Interviewer: A phenylalanine on one strand of the target, a DUF1840 domain-containing protein from Uliginosibacterium sp., has side chains from the strand and two helices of a 71-residue minibinder gathered around it.

The target is: MLTTFTSKADADVIMFGDVASQILALLGKDPQDAQGILTLEQLPAALARLQQVAEQNRRESAVTAARVEDDEDERIHAHDTAVNLAQRIVPLQDMLRRALQAQTPVIWRNTGQRNG

The starting binder is: SRAIIYMFDDDDDDYPEVFDVRDKKLAKEMIALMEGFEEDIEKNPDLSRKERRKKFKKLKRKMRKLIKKYQ

Modelled complex:
């Protein structure tokens, strides 16, 4: 399943559905829906939420990675959690910021999952 | 139009690759490769984690080769 995010103010953002599901859940959306919308009214809170999550994730990553440096398995898990989350949201942060500036909603759509 | 293609998988612990694609034909081909990968994984639910990672590395290599063709 691929997920496509669309805005009139920006290029489409395409990612694997599993990655998109994690981000949509952070925004209080149901990733099981075939499509959905971040309305213009919802964009400020959504953007603030992603910024907060990224900031907290980077802070926790620095502490956890330093603490578990001696254990390869624990270090890999901690590093994966921290780096992946912060990196996963960057393209959407940029999209949401530009959509808010342009006063246009962001639409997302899942493809390929319903063809059963 | 321009597309941002985010190449990241849960089993990959490398930095994600993000492609800013301005060529419409290139973007369609990259999306088709992603769809093919997802279909292959779906049709083979018994793949080990190691086998899945190997397929994802192959997808990333195909993406890089495809991008070079358009330069």
């Amino acid at each position: 399943m691929l997920t496509t995010f669309t805005s009139k103010a920006d290029a489409d953002v395409i990612m694997f559905g599993d990655v998109a599901s994690q981000i949509l859940a952070l925004l209080g959306k149901d990733p099981q829906d075939a499509q959905g919308i971040l309305t213009l009214e919802q964009l400020p809170a959504a953007l603030a939420r992603l910024q907060q999550v990224a900031e907290q994730n980077r802070r926790e990553s620095a502490v956890t990675a330093a603490r578990v440096e001696d254990d390869e398995d624990e270090r890999i898990h901690a590093h994966d959690t921290a780096v992946n989350l912060a990196q996963r949201i960057v393209p959407l942060q940029d999209m949401l910021r530009r959509a808010l500036q342009a006063q246009t909603p962001v639409i997302w759509r899942n493809t390929g999952q319903r063809n059963g | 139009s321009r597309a941002i293609i985010y190449m990241f998988d849960d089993d990959d612990d490398d930095y994600p690759e993000v492609f800013d694609v301005r060529d419409k034909k290139l973007a369609k081909e990259m999306i088709a490769l992603m769809e093919g990968f997802e279909e292959d994984i779906e049709k083979n639910p018994d793949l080990s984690r190691k086998e899945r990672r190997k397929k994802f590395k192959k997808l990333k290599r195909k993406m890089r080769k495809l991008i070079k063709k358009y330069q």

How do they fit together?

Designer: Every structure and outcome here is a model's prediction, with no experiment behind it. That residue is target Phe16, contacted by binder Met7, Met34, Phe37, Glu38 and Phe56. Binder Ile4 and Tyr6 pair with the same target strand through backbone hydrogen bonds, and binder Phe8 rests against target Val19 and Arg88.

Interviewer: Suppose we swap binder Phe37 to His. What happens to binding?

Designer: Predicted binding stays put. In the binder's first helix, histidine lies against target Phe16 as phenylalanine does, so a smaller, more polar ring seems acceptable. The starting design remains the current lead.

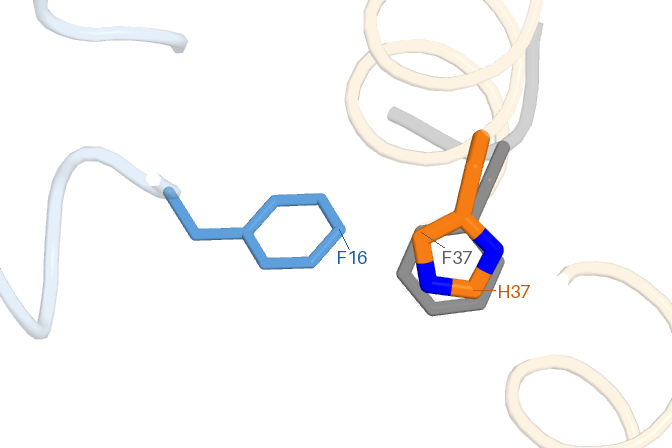
Binder Phe37 to His beside target Phe16, with the old side chain gray, the new one orange and target residues blue. In every panel, a dashed line is a polar contact in that particular model; some don't hold up in repeat predictions, and the text doesn't count them.

Interviewer: Imagine a mutant with Ile4 to Phe, Tyr6 to Arg and Leu59 to Val. How does its affinity compare?

Designer: Predicted affinity is far lower, and the swaps are dropped. In the current lead, binder Ile4 touches target Val13, Tyr6 touches target Met15 and Pro91, and Leu59, in the second helix, grazes target Phe16. The mutant has no reliable placement. Extra bulk and charge may suit that nonpolar surface poorly, but no single swap can be blamed.

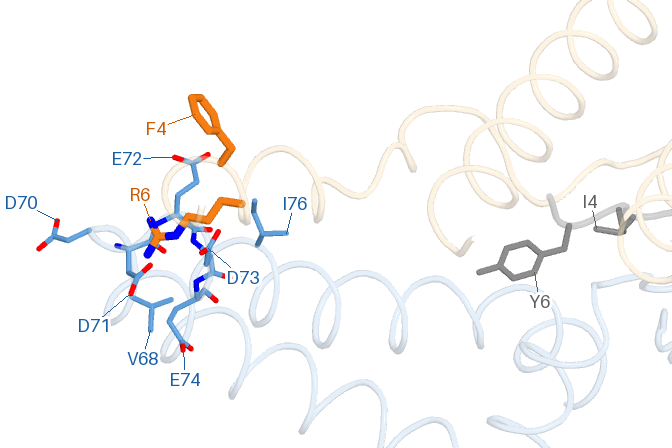
Binder Tyr6 to Arg and Ile4 to Phe, overlaid on the earlier pose, with target Val68, Asp70 through Glu74, and Ile76.

Interviewer: Are Ile31 to Leu, Phe37 to Met and Leu59 to Ala likely to reinforce the interaction?

Designer: No, they are predicted to undermine it severely, so the current lead stands. Binder Ile31 ordinarily meets target Ile14, and Phe37 meets target Phe16, but this mutant settles into no dependable arrangement. Reshaping both helices at once might disturb how they present those side chains.

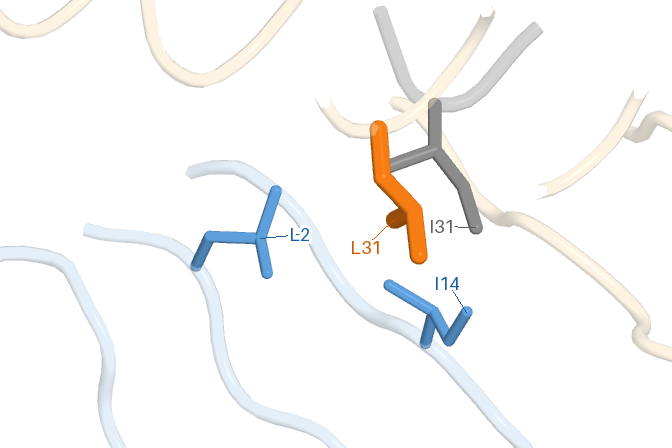
Binder Ile31 to Leu with target Leu2 and Ile14.

Interviewer: Do Ala3 to His, Phe37 to Leu and Glu38 to Lys weaken or strengthen the grip?

Designer: They weaken the modelled grip and are not kept. Binder His3 makes fuller contact with target Asp12 and Ile14, and Leu37 still reaches target Phe16. Binder Lys38 lies against target Phe16, Thr111 and Gly112, but lacks the glutamate's hydrogen bond to the backbone of target Met1. The binder also shifts, its Ile4 leaving target Val13 and its Met34 leaving target Met15. Those losses plausibly outweigh the gains.

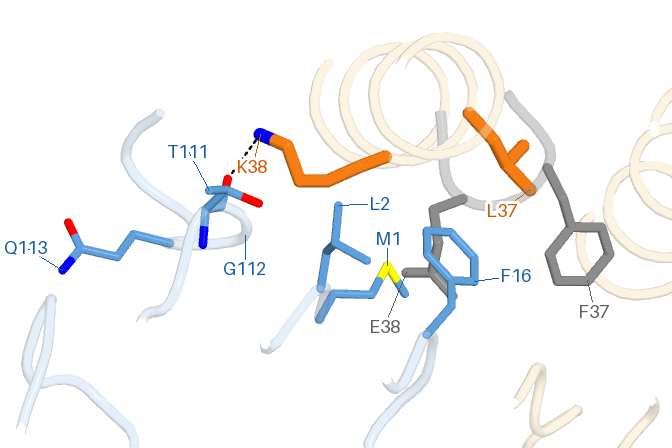
Binder Glu38 to Lys and Phe37 to Leu with target Met1, Leu2, Phe16 and Thr111 through Gln113.

Interviewer: What happens with Ile4 to Leu, Asp12 to Gly and Glu42 to Lys?

Designer: Predicted binding increases, and this becomes the current lead. Binder Leu4 keeps the strand pairing while giving up contact with target Val13. Binder Gly12 forms a backbone hydrogen bond to target Asn84, which the aspartate only brushes, and binder Arg2 gains a backbone bond with target Asp12. Binder position 42 makes no lasting contact either way. Longer pairing and a more flexible loop may help, though the swaps can't be separated.

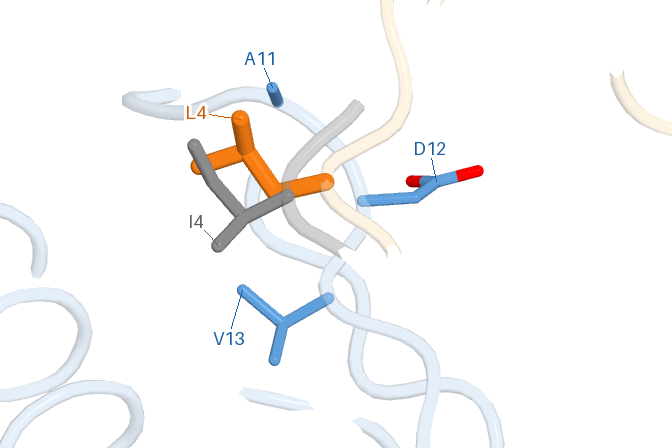
Binder Ile4 to Leu with target Ala11, Asp12 and Val13.

Interviewer: Picture this new lead with only Phe37 to His changed. How does it compare?

Designer: Computed affinity is comparable, so Phe37 stays. Either ring again touches target Phe16. Binder Gly12 loses its bond to target Asn84 at no evident cost, which suggests that bond matters little.

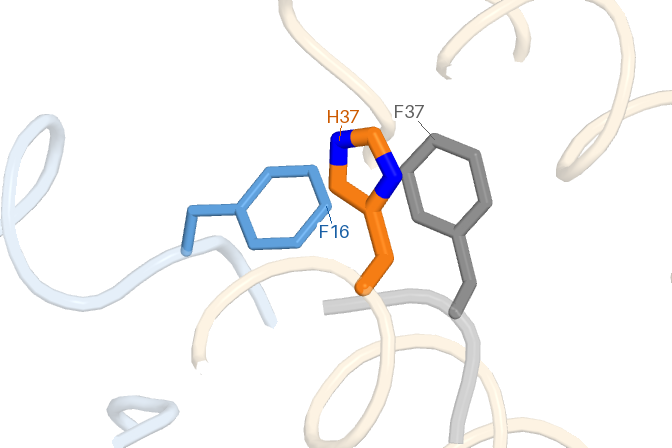
Binder Phe37 to His next to target Phe16.

Interviewer: Would Leu4 to Met, Tyr6 to Leu and Phe8 to Ile reinforce the interaction?

Designer: No, the prediction leaves it as is, and the current lead holds. Binder positions 4 and 6 keep their backbone bonds, though Arg2 loses its own. In the current lead, binder Phe8 spans target Met15, Val19, Arg88 and Pro91, whereas isoleucine reaches only Val19 and Arg88. Binder Leu6 retains target Val13 and Pro91 and, along with binder Met34, picks up target Met15, perhaps compensating.

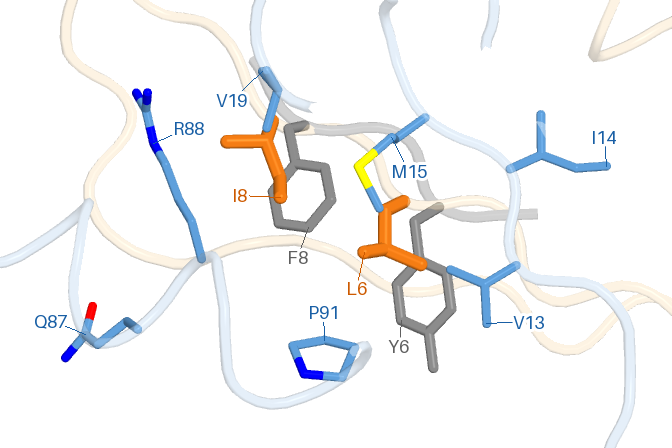
Binder Tyr6 to Leu and Phe8 to Ile with target Val13, Met15, Val19, Arg88 and Pro91.

Interviewer: Is the grip weaker or stronger with Ile31 to Val, Phe37 to Leu and Glu38 to Ile?

Designer: Weaker in the prediction, so none is kept. Binder Val31 holds target Leu2 but loses Ile14, and binder Leu37 hardly reaches target Phe16. Binder Ile38 touches target Met1, Leu2 and Phe16, but its side chain cannot hydrogen bond. Binder Phe8 also slips off target Met15 and Pro91. Thinner packing and the missing bond to Met1 could both contribute.

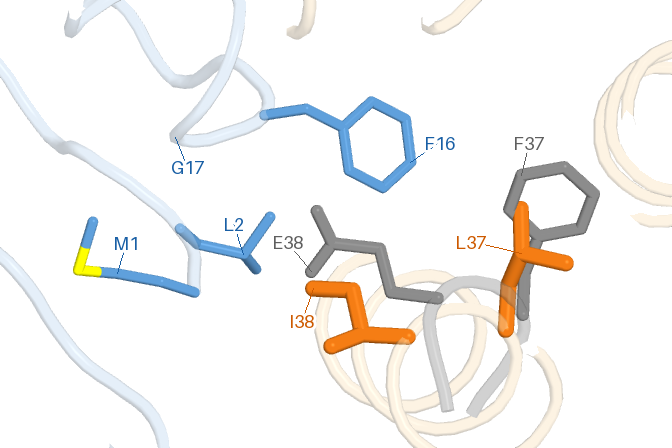
Binder Glu38 to Ile and Phe37 to Leu with target Met1, Leu2, Phe16 and Gly17.

Interviewer: Say we introduce Glu35 to Leu alone. What does binding do?

Designer: It increases in the model, and Leu35 joins the current lead. Both side chains lie against target Leu2 from the binder's first helix, but leucine offers that hydrocarbon a nonpolar partner in place of a charged one. That is the likely benefit, and it comes even though binder Gly12 loses its bond to target Asn84.

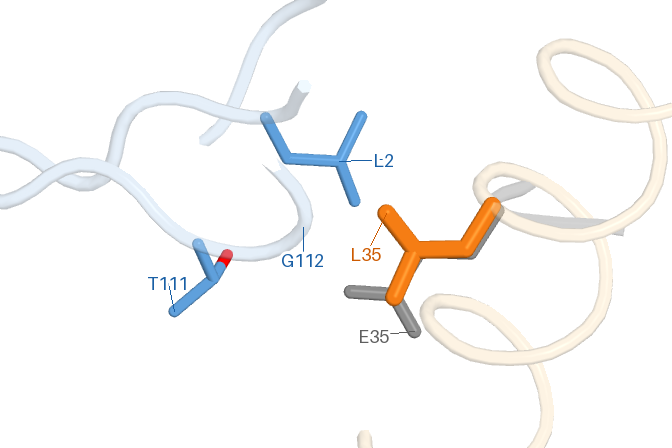
Binder Glu35 to Leu with target Leu2, Thr111 and Gly112.

Interviewer: How would a mutant with Tyr6 to Asp, Phe8 to Leu and Asp13 to Glu compare?

Designer: Its expected affinity is far lower, and it is set aside. No trustworthy complex emerges. In the current lead, binder Tyr6 and Phe8 cover target Val13, Met15, Val19 and Pro91, while binder Asp13 sits near the like charge of target Asp80. Burying an aspartate on that greasy patch is probably costly, though the other swaps may share the blame.

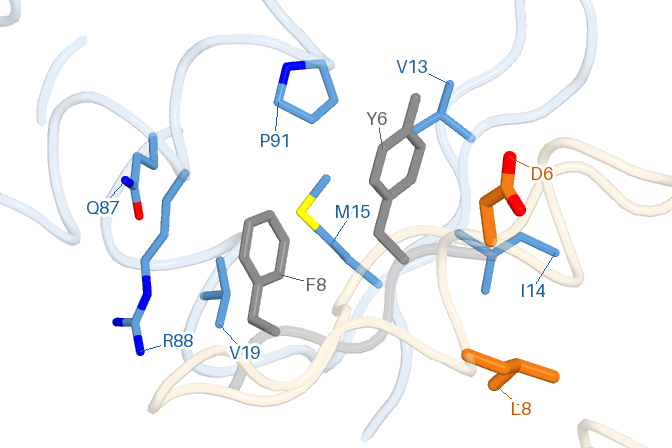
Binder Phe8 to Leu and Tyr6 to Asp, overlaid on the earlier pose, with target Val13, Met15, Val19, Arg88 and Pro91.

Interviewer: Is the interaction likely to be reinforced by Arg2 to Lys, Met34 to Lys and Glu38 to Lys?

Designer: No, it is predicted to be badly undermined, and the current lead stays. The mutant's placement is uncertain. Before the swaps, binder Arg2 meets target Ala11 and Asp12, Met34 bridges target Leu2 and Phe16, and Glu38 bonds to target Met1. I infer that lysines would bring charge into nonpolar packing and remove a hydrogen bond acceptor.

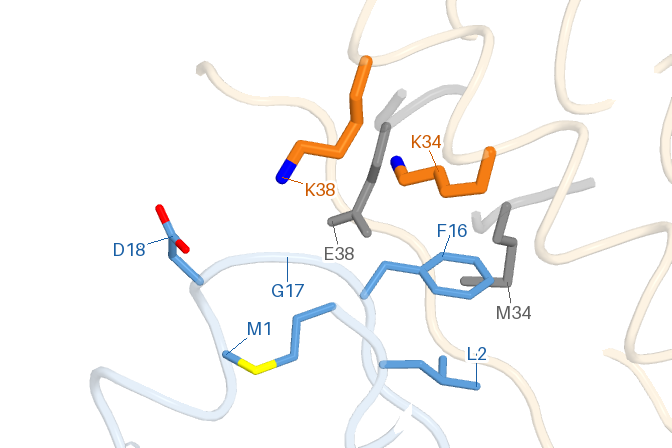
Binder Glu38 to Lys and Met34 to Lys with target Met1, Leu2 and Phe16 through Asp18.

Interviewer: Does Glu38 to Asp loosen or tighten the grip?

Designer: Neither, the computed grip is essentially unchanged, and Glu38 stays. The shorter acid still bonds to the backbone of target Met1 and touches Phe16. That seems to suffice, although it sits near the negative target Asp18 and binder Phe56 loses contact with target Phe16.

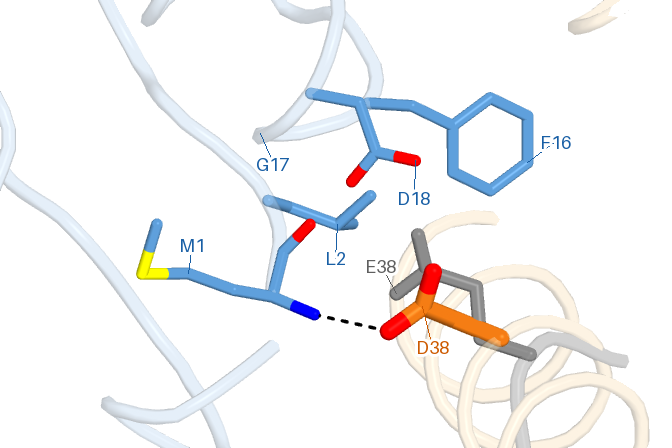
Binder Glu38 to Asp with target Met1, Leu2 and Phe16 through Asp18.

Interviewer: What happens to binding with Ala3 to Ile, Gly12 to Ser and Asp13 to Lys?

Designer: It is predicted to stay put, so these are not carried forward. Binder Ile3 settles against target Ile14, which alanine only skims. In the binder's loop, Ser12 remains peripheral, and Lys13 removes a like-charge pairing with target Asp80 but scarcely touches it. The contacts don't explain why these apparent gains bring nothing.

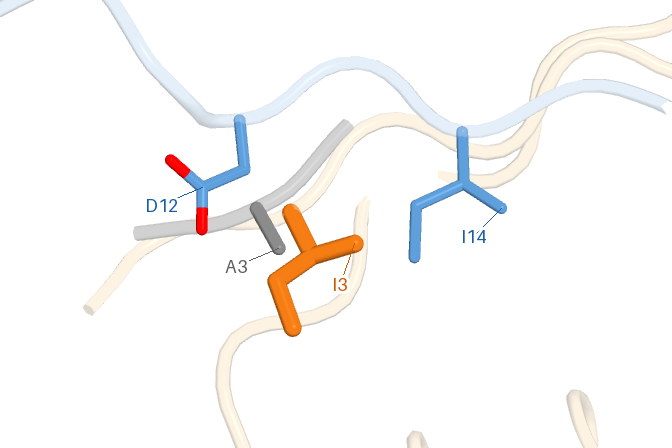
Binder Ala3 to Ile with target Asp12 and Ile14.

Interviewer: Imagine the only difference is Phe8 to Met. Where does affinity land?

Designer: Lower than the current lead's, by prediction, so Phe8 stays. Methionine keeps target Met15, Val19 and Arg88 but misses Pro91. A flexible chain probably fills this site less well than a broad ring. The earlier isoleucine also misses Pro91 with no net penalty, but it comes with other swaps that may cover for it.

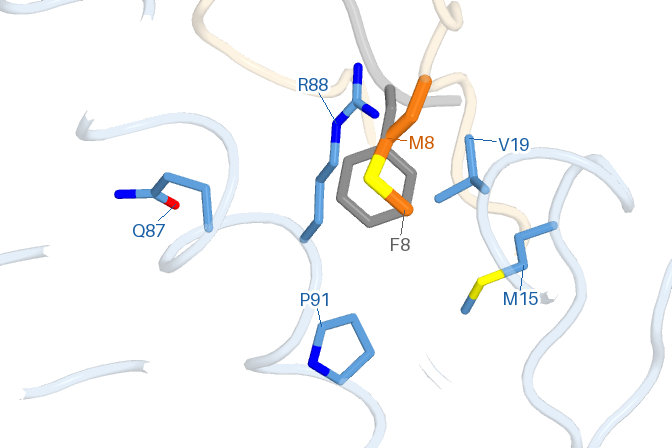
Binder Phe8 to Met with target Met15, Val19, Gln87, Arg88 and Pro91.

Interviewer: Might Phe8 to His, Asp14 to Asn and Leu59 to Val reinforce the interaction?

Designer: No, the model has them undermining it, and they are dropped. Binder His8 keeps target Val19 and Arg88 but loses Met15 and Pro91. Binder position 14 grazes target Gln87 either way, and Val59 loses a marginal touch on target Phe16. The smaller, polar ring is my main suspect, though it isn't isolated here.

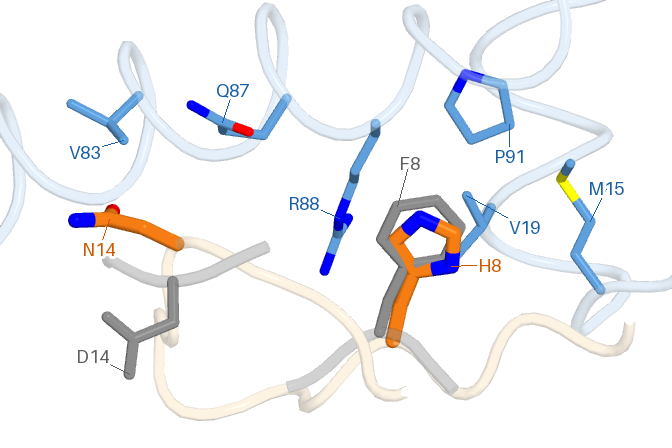
Binder Phe8 to His and Asp14 to Asn with target Met15, Val19, Gln87, Arg88 and Pro91.

Interviewer: Which way does the grip go with Ile5 to Val, Tyr6 to Ala and Leu59 to Ile?

Designer: It weakens greatly in the prediction, leaving the current lead in place. With no credible bound structure, I can only reason from the old contacts: binder Ile5 on target Ile14, and binder Tyr6 on target Val13 and Pro91. Trimming both removes nonpolar surface that the strand pairing may depend on.

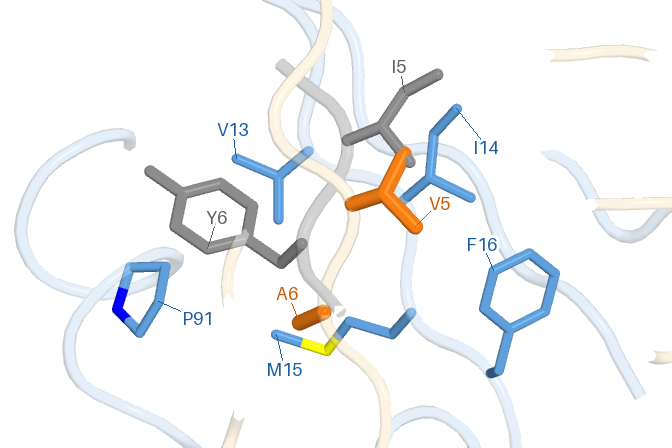
Binder Tyr6 to Ala and Ile5 to Val with target Val13 through Phe16, and Pro91.

Interviewer: Suppose we introduce Asp11 to Gly. What happens?

Designer: Modelled binding stays about level, and the current lead is unchanged. This binder loop residue goes from brushing target Asn84 to brushing target Asp80, so there seems little contact to gain or lose.

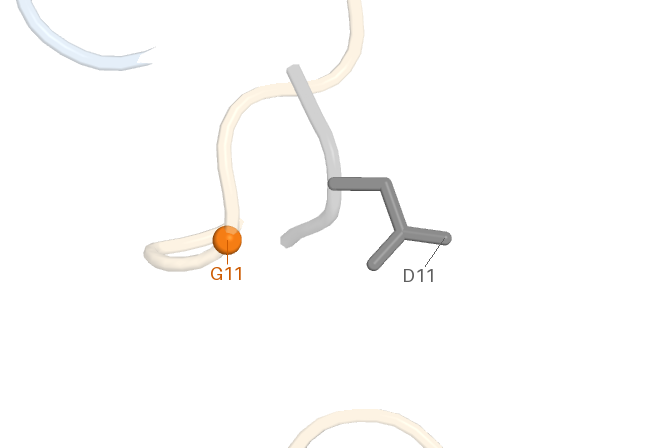
Binder Asp11 to Gly, with no target residue close enough to draw.

Interviewer: And how does a mutant combining Asp11 to Gly, Tyr15 to Pro and Ile31 to Leu compare?

Designer: It has higher predicted affinity and becomes the current lead. The contacts offer little explanation. Binder Gly11 and Pro15 stay at the fringe, Leu31 meets target Leu2 and Ile14 just as isoleucine does, and binder Phe56 comes off target Phe16. Glycine and proline might favor a suitable loop shape, or leucine might fit better, but Gly11 alone shows no gain.

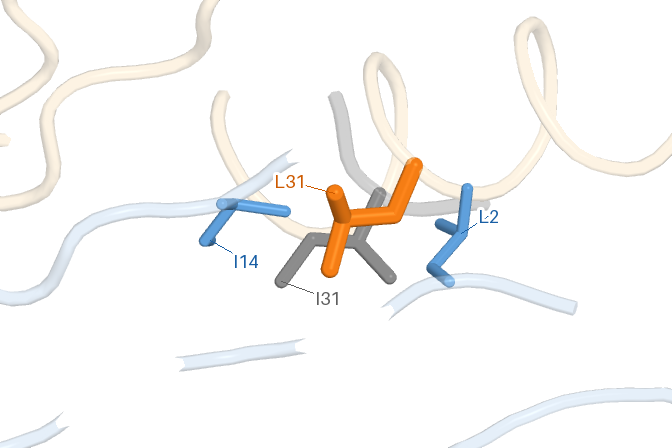
Binder Ile31 to Leu beside target Leu2 and Ile14.

Interviewer: Which design comes out best overall?

Designer: That last mutant, which is predicted to bind far better than the start, with a confidently modelled interface. It carries Ile4 to Leu, Asp11 to Gly, Asp12 to Gly, Tyr15 to Pro, Ile31 to Leu, Glu35 to Leu and Glu42 to Lys.

Its sequence is: SRALIYMFDDGGDDPPEVFDVRDKKLAKEMLALMLGFEEDIKKNPDLSRKERRKKFKKLKRKMRKLIKKYQ

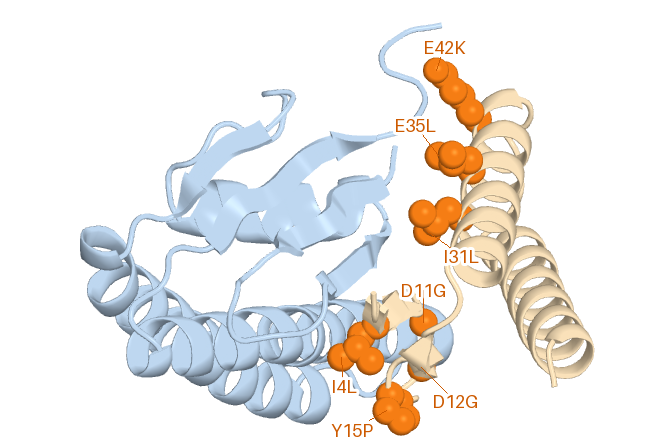
The whole final complex, with the target pale blue, the binder pale orange and side chains that differ from the start as orange spheres.

Interviewer: So what does this target want from a binder?

Designer: The predictions favor a binder strand whose backbone at positions 2, 4 and 6 pairs with target Asp12 and Ile14, backed by nonpolar side chains at 5 and 7. They favor a large, mostly nonpolar residue at 6, tyrosine or possibly leucine, and phenylalanine at 8 to span target Met15, Val19, Arg88 and Pro91. In the best design, the following loop is less acidic and hydrogen bonds to target His79, Asp80 and Asn84, though its share of the gain is unclear.

On the binder's first helix, they favor nonpolar residues at 31, 34 and 35 around target Leu2, with Leu35 the best supported. Binder position 37 accepts phenylalanine or histidine against target Phe16, and 38 suits either acid, bonding to the backbone of target Met1.

They disfavor methionine at binder position 8. On the less direct evidence of combined swaps, they also argue against histidine there, charge or alanine at 6, lysine at 34, and losing the acid at 38.